Engineer: The target's only tryptophan sits on a helix at the site this nanobody covers. The target is a DUF2508 family protein from Eubacteriales, possibly just one domain of it.

Target sequence: MHLPLEGIAGTVSKIYHQILNVPYPQTEDEKLISSIKAAHSDWQRAEAMFHEVIDPDLIDYTIYDVLARKAKYTYLLKLAKSKGLDLDHKETASHG

Starting nanobody: EVQLVESGGGLVQAGGSLRLSCVASGITLSEFRNAWYRQPPGNERDWVATIAFYLTAYADSVKGRFTVSRDNAKNTLYLQMNSLEPEDTATYYCWDKVRDIWGQGTLVTVSS

Backbone model:
């Protein structure tokens, strides 16, 4: 079994909060949401760079950079949905 | 044998439309970078449009009028040219970055 994004420390913390009947802290989920927003912004910035580059030797670099940033965003978005997080539709809709 | 073959050029009146095709054989057009260039009579070859995966870019002179696309099933690069102007008169060439090969060109003549 693959360890979840939270890791072993996060799992132990969740068990303690369940035992003590205290709400589980949402810092890991908040970090993931923040990372999705950052990855989305990085992807938009990479697309802008592709359109701005004049040097033909750098165009290929910008294409690969766009693909990498898109892949990171897509992965994080799938991870959040698999955890059942209710994402802000504005962030996901703005990129299509 | 590896080659790119353009077609679809011809004589058209200003304001008209043409769709150029570039069929690849001997290679699979990559999802990497393909482009259209054009060479007006007596001038140098100018960049027109680029496609790489989902990314497209256009020369300012053709933005909003021309659209580049690819069809994987047909191994074909397209250039849809709308609202043609006499200044668009040129031989149009397709280019594949991975193999650095060019088609033979197809002539587009736009009459006023």
């Amino acid at each position: 079994m693959h360890l979840p994004l939270e890791g072993i420390a996060g799992t132990v913390s969740k068990i303690y909060h369940q035992i003590l009947n205290v709400p589980y802290p949402q810092t890991e989920d908040e970090k993931l949401i923040s990372s999705i927003k950052a990855a989305h912004s990085d992807w938009q910035r990479a697309e802008a760079m592709f359109h701005e580059v004049i040097d033909p030797d750098l165009i290929d670099y910008t294409i690969y950079d766009v693909l990498a940033r898109k892949a990171k965003y897509t992965y994080l978005l799938k991870l959040a949905k698999s955890k059942g997080l209710d994402l802000d539709h504005k962030e996901t809709a703005s990129h299509g | 044998e590896v080659q790119l073959v353009e077609s679809g050029g011809g004589l058209v009146q200003a304001g008209g439309s043409l769709r150029l095709s570039c069929v690849a054989s001997g290679i699979t057009l990559s999802e990497f970078r393909n482009a259209w260039y054009r060479q007006p009579p007596g001038n140098e070859r100018d960049w027109v449009a680029t496609i790489a995966f989902y990314l497209t870019a256009y020369a300012d002179s053709v933005k909003g009028r021309f659209t580049v696309s690819r069809d994987n099933a047909k191994n074909t690069l397209y250039l849809q040219m709308n609202s043609l102007e006499p200044e668009d008169t040129a031989t149009y060439y397709c280019w594949d970055k991975v193999r650095d090969i060019w088609g033979q060109g197809t002539l587009v003549t736009v009459s006023s």

What does the starting interface look like?

Analyst: Every structure and outcome here comes from prediction, with nothing measured in a lab. Numbering is sequential along each chain, not by an antibody scheme. That tryptophan, Trp43, belongs to a mostly helical surface mixing greasy and charged side chains. The nanobody's CDR2 lies across it, with Ala52 against target Ile63, while CDR1 and CDR3 reach target Asp60.

Engineer: What does Y54G in CDR2 do?

Analyst: Binder Tyr54 hydrogen-bonds to target Trp43 and Glu47 and rests against Glu47, Val66 and Lys70. Computed binding goes down sharply with glycine, and the mutant has no reliable placement. Losing both ring and hydroxyl, while loosening the backbone, probably removes an anchor.

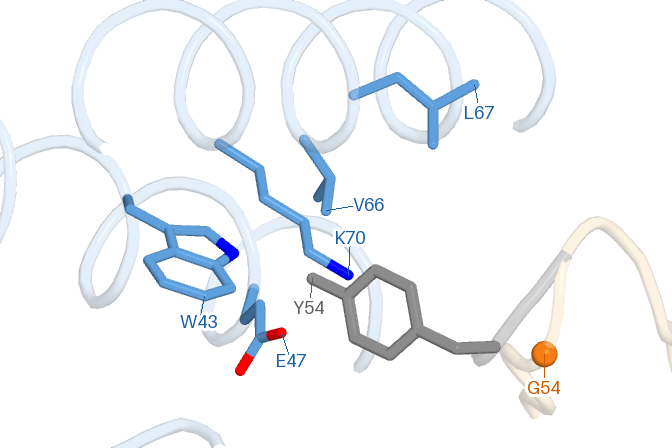
Y54G near target Trp43, Glu47, Val66, Leu67 and Lys70, with the old side chain gray, the new orange and target residues blue. Here and below, any dashes link polar atoms that lie close in one sampled model; a bond that most other predictions lack is treated as absent in the text.

Engineer: And A57K, further along that loop?

Analyst: Binder Ala57 touches only target Phe50. Predicted affinity increases, making this the working design. Lys57 keeps that contact and hydrogen-bonds to the backbone of target Phe50 and Val53. Its length likely lets the amine reach carbonyl oxygens that alanine cannot use.

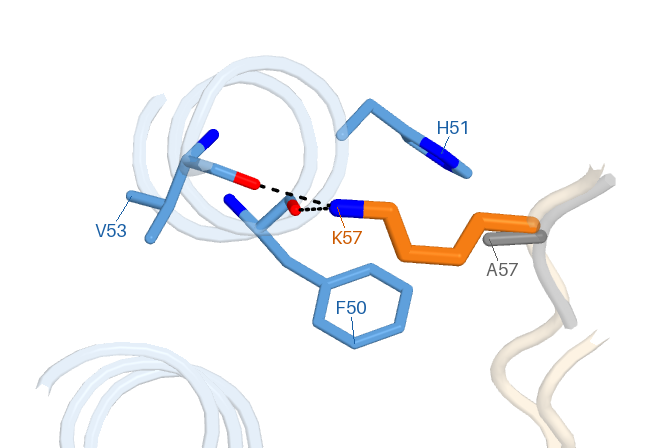
A57K beside target Phe50, His51 and Val53.

Engineer: How does Y54F compare with that?

Analyst: Tyr54 has its hydrogen bonds to target Trp43 and Glu47, and its ring now leans on Trp43 too. Computed binding goes down. Phenylalanine still meets target Trp43, Val66 and Lys70 and adds Leu67, while binder Leu55 picks up Glu47. The hydrogen bonds are gone, though, which suggests the hydroxyl contributes something that packing cannot replace.

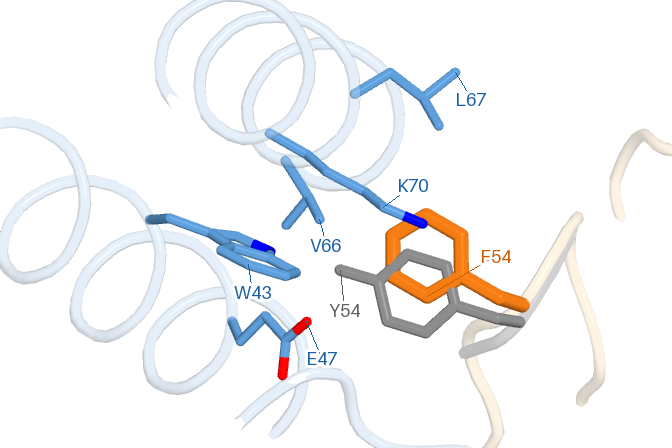
Y54F among target Trp43, Glu47, Val66, Leu67 and Lys70.

Engineer: What about F53Y/K57L?

Analyst: Binder Phe53 lies on target Ile63 and Leu67, and Lys57 bonds to the target backbone. The pair decreases predicted affinity. Tyr53 keeps the same partners, while Leu57 touches target Phe50 and His51 without hydrogen bonding. Binder Tyr54 also loses its packing on Trp43, and Leu55 leaves Ile63. The missing amine is a plausible cause, but this mutant cannot separate the mutations.

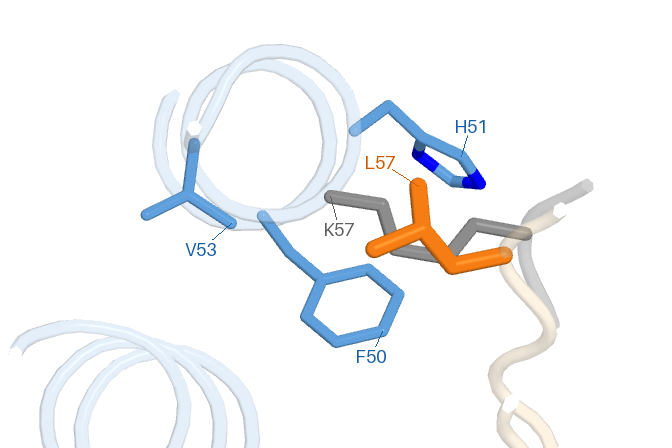
K57L beside target Phe50, His51 and Val53.

Engineer: What happens with L55F/T56Q?

Analyst: Binder Leu55 nestles among target Phe50, Ile63 and Val66, whereas Thr56 only grazes Phe50 and His51. Computed binding goes down steeply. Phe55 adds target Leu67 and Gln56 stays peripheral, but binder Arg33, Ala52 and Tyr54 lose their packing against Ile59, Ile63 and Trp43, respectively. The larger ring may wedge its neighbours away, though glutamine could share the blame.

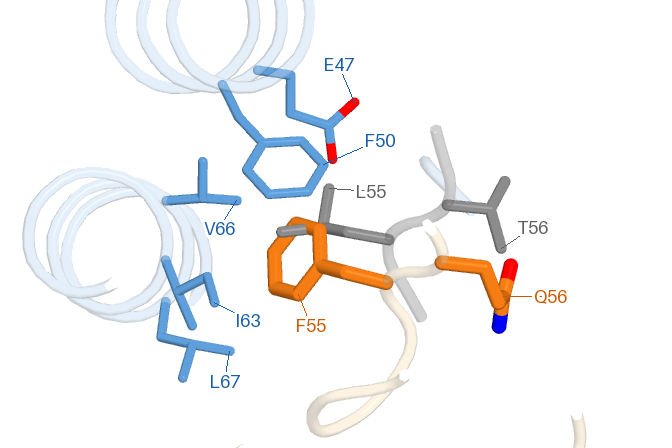
L55F/T56Q with target Glu47, Phe50, Ile63, Val66 and Leu67.

Engineer: And F53D/L55N?

Analyst: Together, binder Phe53 and Leu55 cover target Phe50, Ile63, Val66 and Leu67. Predicted affinity decreases greatly, and no dependable complex emerges. Burying aspartate and asparagine there would presumably strip them of water without offering polar partners in return.

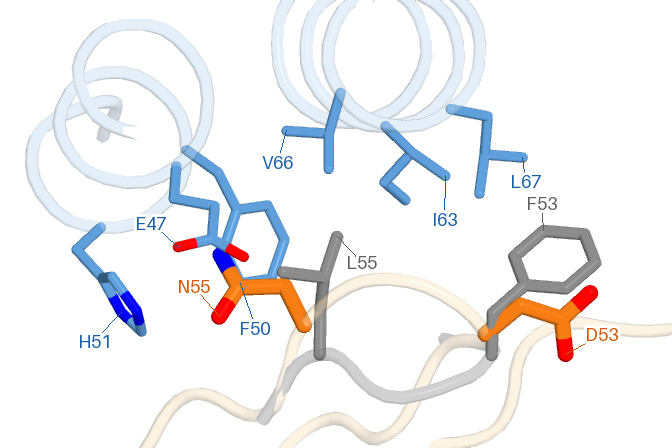
F53D/L55N overlaid on the earlier design's pose, with target Glu47, Phe50, His51, Ile63, Val66 and Leu67.

Engineer: What does L55P do alone?

Analyst: It replaces the leucine lying between target Phe50, Ile63 and Val66. Computed binding again goes far down, with the nanobody's position left uncertain. Proline has less reach and constrains the backbone, so it may both underfill the space and distort CDR2.

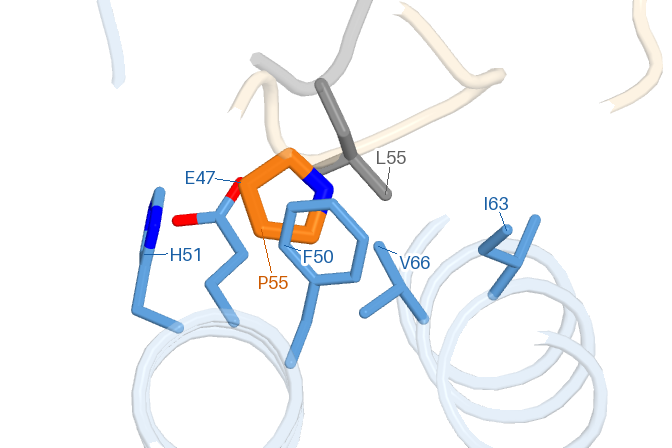
L55P overlaid on the earlier design's pose, with target Glu47, Phe50, His51, Ile63 and Val66.

Engineer: How does Y54E fare?

Analyst: The tyrosine spans target Trp43, Glu47, Val66 and Lys70. With glutamate, predicted affinity decreases sharply. Glu54 forms a salt bridge to Lys70 but gives up the other contacts. That charge pair apparently cannot pay for the lost ring and hydrogen bonds, and target Glu47 may repel the new acid.

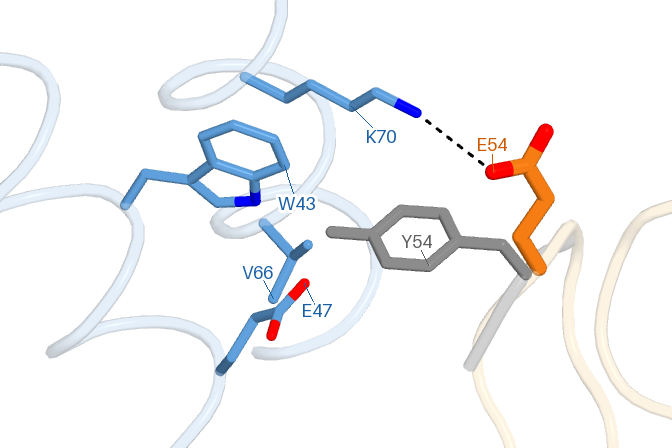
Y54E among target Trp43, Glu47, Val66 and Lys70.

Engineer: Over in CDR1, what about R33I?

Analyst: Binder Arg33 lies along target Ile59 and Ile63 and forms a salt bridge with Asp60. Computed binding goes down heavily. Ile33 touches target Ile63 and Tyr64, but the bridge is gone. Binder Phe32 leaves Asp60 and Ile63, and Phe53 leaves Ile63, while Lys57 gains contacts with His51, Val53 and Ile59. The nanobody seems to shift without arginine's combination of long chain and positive tip.

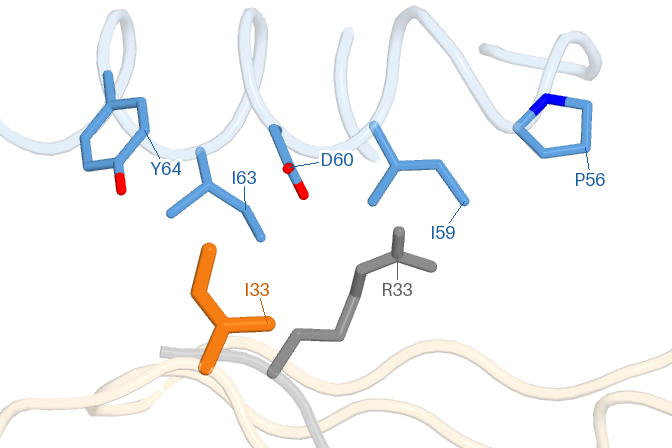
R33I near target Pro56, Ile59, Asp60, Ile63 and Tyr64.

Engineer: And L29I in the same loop?

Analyst: Binder Leu29 has no consistent contact with the target. Predicted affinity is essentially unchanged, so the working design stays. Ile29 also remains clear of the target, which probably explains the indifference, although binder Leu55 loses its contact with Ile63.

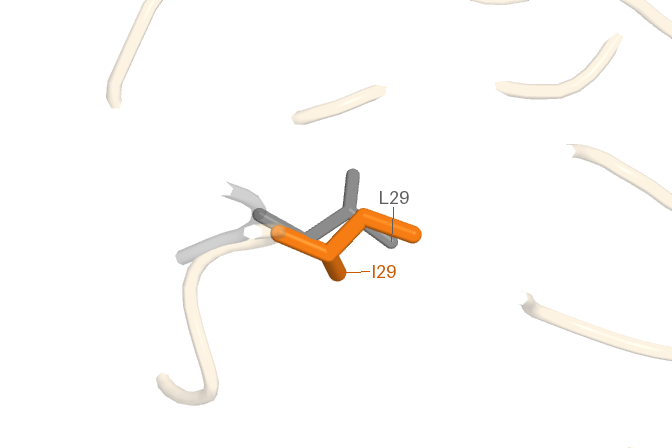
L29I, with no target residue near enough to draw.

Engineer: What comes of Y54F/L55F?

Analyst: Tyr54 supplies the hydrogen bonds to target Trp43 and Glu47, and Leu55 fits against Phe50, Ile63 and Val66. Computed binding goes down a long way, leaving no trustworthy binding geometry. Y54F alone is less costly, so the extra bulk at position 55 likely compounds the loss of the hydroxyl.

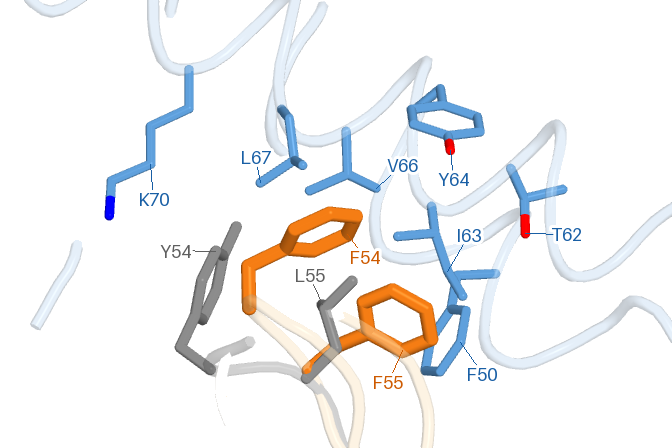
Y54F/L55F overlaid on the earlier design's pose, with target Phe50, Thr62, Ile63, Tyr64, Val66, Leu67 and Lys70.

Engineer: How about F32E/T56S?

Analyst: Binder Phe32 rests on target Asp60, Ile63 and Tyr64, while Thr56 skims Phe50 and His51. Predicted affinity increases, and both mutations join A57K in the working design. Glu32 touches only Tyr64, but hydrogen-bonds to it, and Ser56 remains marginal. The new bond is an appealing explanation, since a carboxylate pairs well with a tyrosine hydroxyl, but neither mutation appears alone.

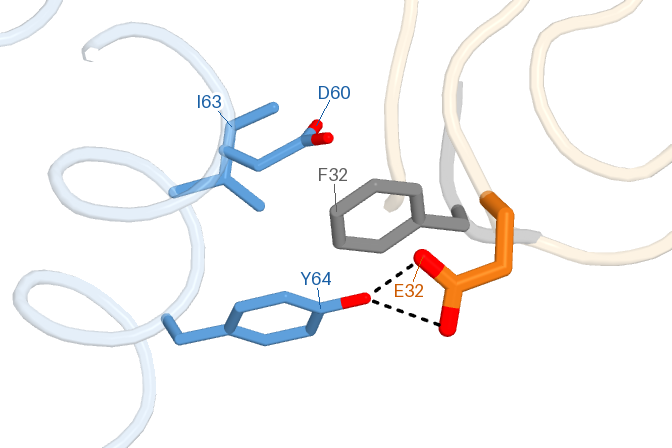
F32E beside target Asp60, Ile63 and Tyr64.

Engineer: From there, what does E32I/K57I do?

Analyst: Glu32 bonds to target Tyr64. Lys57 bonds to the backbone of Phe50 and Val53 and lies against Phe50 and His51. Computed binding goes down drastically, with no convincing docked arrangement. Isoleucine's side chain can make none of those hydrogen bonds, a likely cause, though each position's share is unknown.

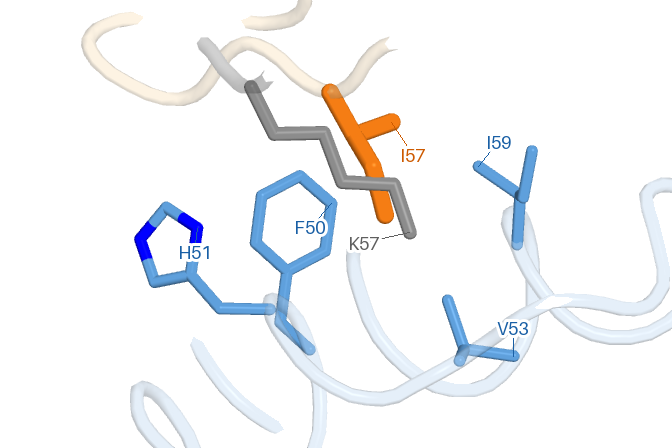
K57I near target Phe50, His51, Val53 and Ile59.

Engineer: And S56M?

Analyst: Binder Ser56 only brushes target Phe50 and His51. Computed binding holds about level, and serine stays. Methionine makes the same faint contacts despite its length, suggesting this position offers little to grip.

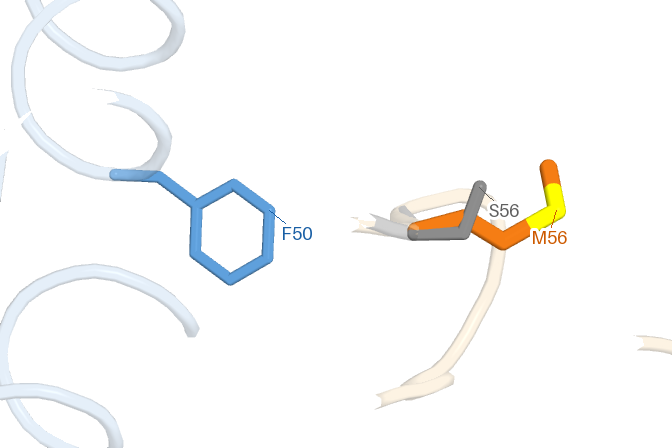
S56M beside target Phe50.

Engineer: What about its neighbour, with L55Y?

Analyst: Leu55 still sits among target Phe50, Ile63 and Val66. Tyrosine decreases predicted affinity severely, and the model cannot place the mutant with confidence. Together with the proline result and the phenylalanine-containing mutants, this suggests a space that suits leucine's size and shape.

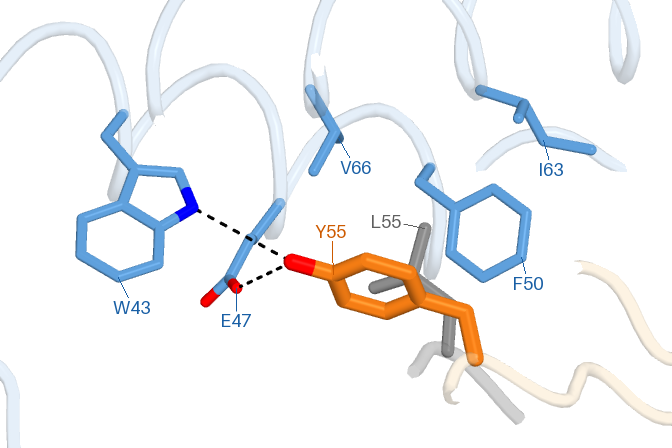
L55Y with target Trp43, Glu47, Phe50, Ile63 and Val66.

Engineer: What does F53Y do by itself?

Analyst: In the working design, binder Phe53 contacts target Ile63, Tyr64 and Leu67. Predicted affinity stays about the same, and phenylalanine is retained. Tyr53 keeps Ile63 and Leu67 but not Tyr64, so either ring seems adequate. That points toward K57L as the trouble in F53Y/K57L, although the background differs.

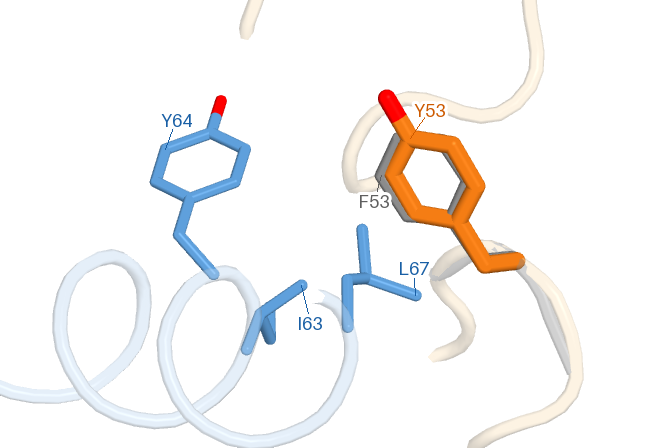
F53Y against target Ile63, Tyr64 and Leu67.

Engineer: And R33S/F53R?

Analyst: Arg33 pairs with target Asp60 and covers Ile59 and Ile63, beside Phe53 on Ile63, Tyr64 and Leu67. Computed binding goes down sharply. Ser33 scarcely reaches Asp60 and Ile63, Arg53 keeps only Leu67, and Glu32 loses its bond to Tyr64. Binder Trp47 picks up target Pro56 and Ile59, and binder Thr50 also meets Ile59. Those gains apparently cannot offset the lost salt bridge and weaker cover over Ile63, though the mutations' effects are entangled.

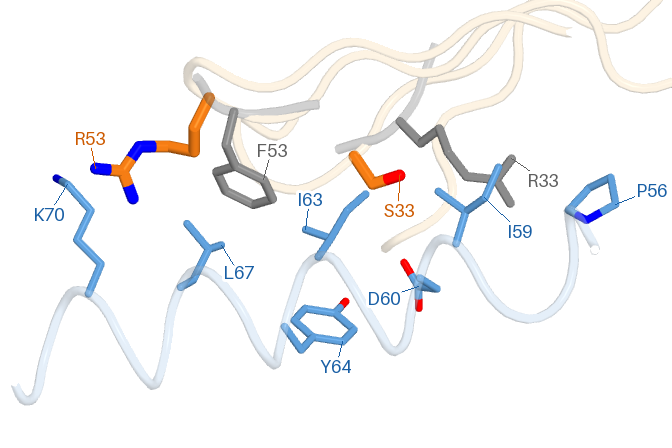
R33S/F53R with target Pro56, Ile59, Asp60, Ile63, Tyr64, Leu67 and Lys70.

Engineer: How does Y54Q turn out?

Analyst: Tyr54 bonds to target Trp43 and Glu47 and lies against Glu47, Val66, Leu67 and Lys70. Predicted affinity decreases by a wide margin. Gln54 makes only glancing contact with Val66, Leu67 and Lys70. Glutamine can form hydrogen bonds, but probably lacks the reach and flat surface this spot calls for.

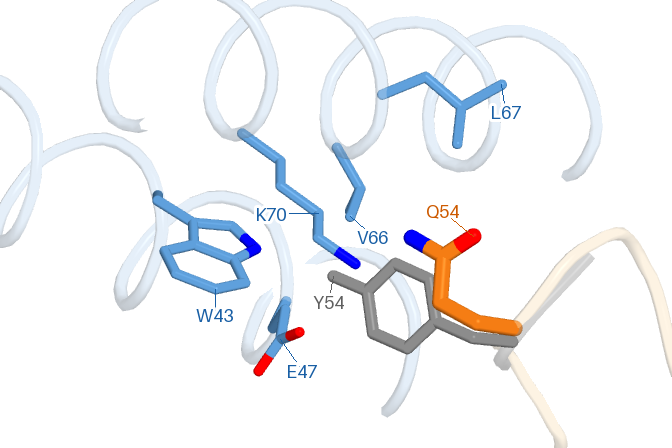
Y54Q among target Trp43, Glu47, Val66, Leu67 and Lys70.

Engineer: Which design comes out best overall?

Analyst: The one carrying F32E/T56S/A57K. Its predicted affinity increases over the starting nanobody's, and its interface is modelled with confidence.

Final sequence: EVQLVESGGGLVQAGGSLRLSCVASGITLSEERNAWYRQPPGNERDWVATIAFYLSKYADSVKGRFTVSRDNAKNTLYLQMNSLEPEDTATYYCWDKVRDIWGQGTLVTVSS

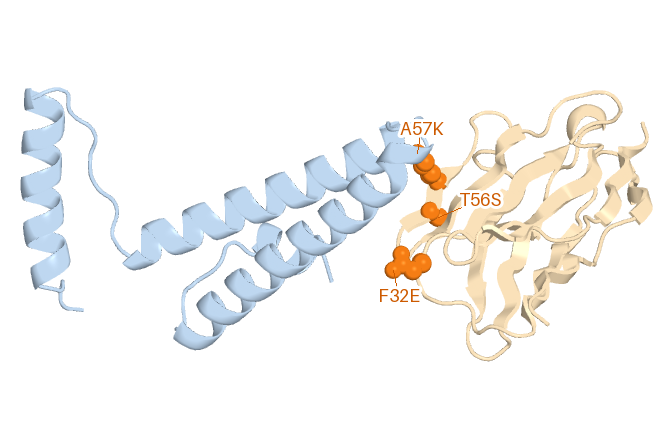
The whole final complex, with the target pale blue, the binder pale orange and side chains that differ from the start as orange spheres.

Engineer: So what does this target want from a binder?

Analyst: The predictions favor a close-fitting hydrophobic centre with hydrogen bonds and salt bridges around it. CDR2 carries most of that. Binder position 54 wants tyrosine, with its ring against target Val66, Leu67 and Lys70 and its hydroxyl reaching Trp43 and Glu47. Position 55 wants leucine among target Phe50, Ile63 and Val66, and position 53 accepts phenylalanine or tyrosine over Ile63 and Leu67.

Around that centre, they favor binder Lys57 reaching the target backbone at Phe50 and Val53, and binder Arg33 pairing with target Asp60. Lys97 in CDR3 also pairs with Asp60, though no mutant tests it. Binder Glu32 against target Tyr64 is favored in combination with Ser56, while positions 29 and 56 tolerate the single changes tried.

The changes to avoid are replacing Tyr54, putting proline or an aromatic ring at 55, and giving up Arg33. With less certainty, because the evidence comes from paired mutations, the predictions also disfavor charged side chains at 53 and purely hydrophobic replacements for Lys57.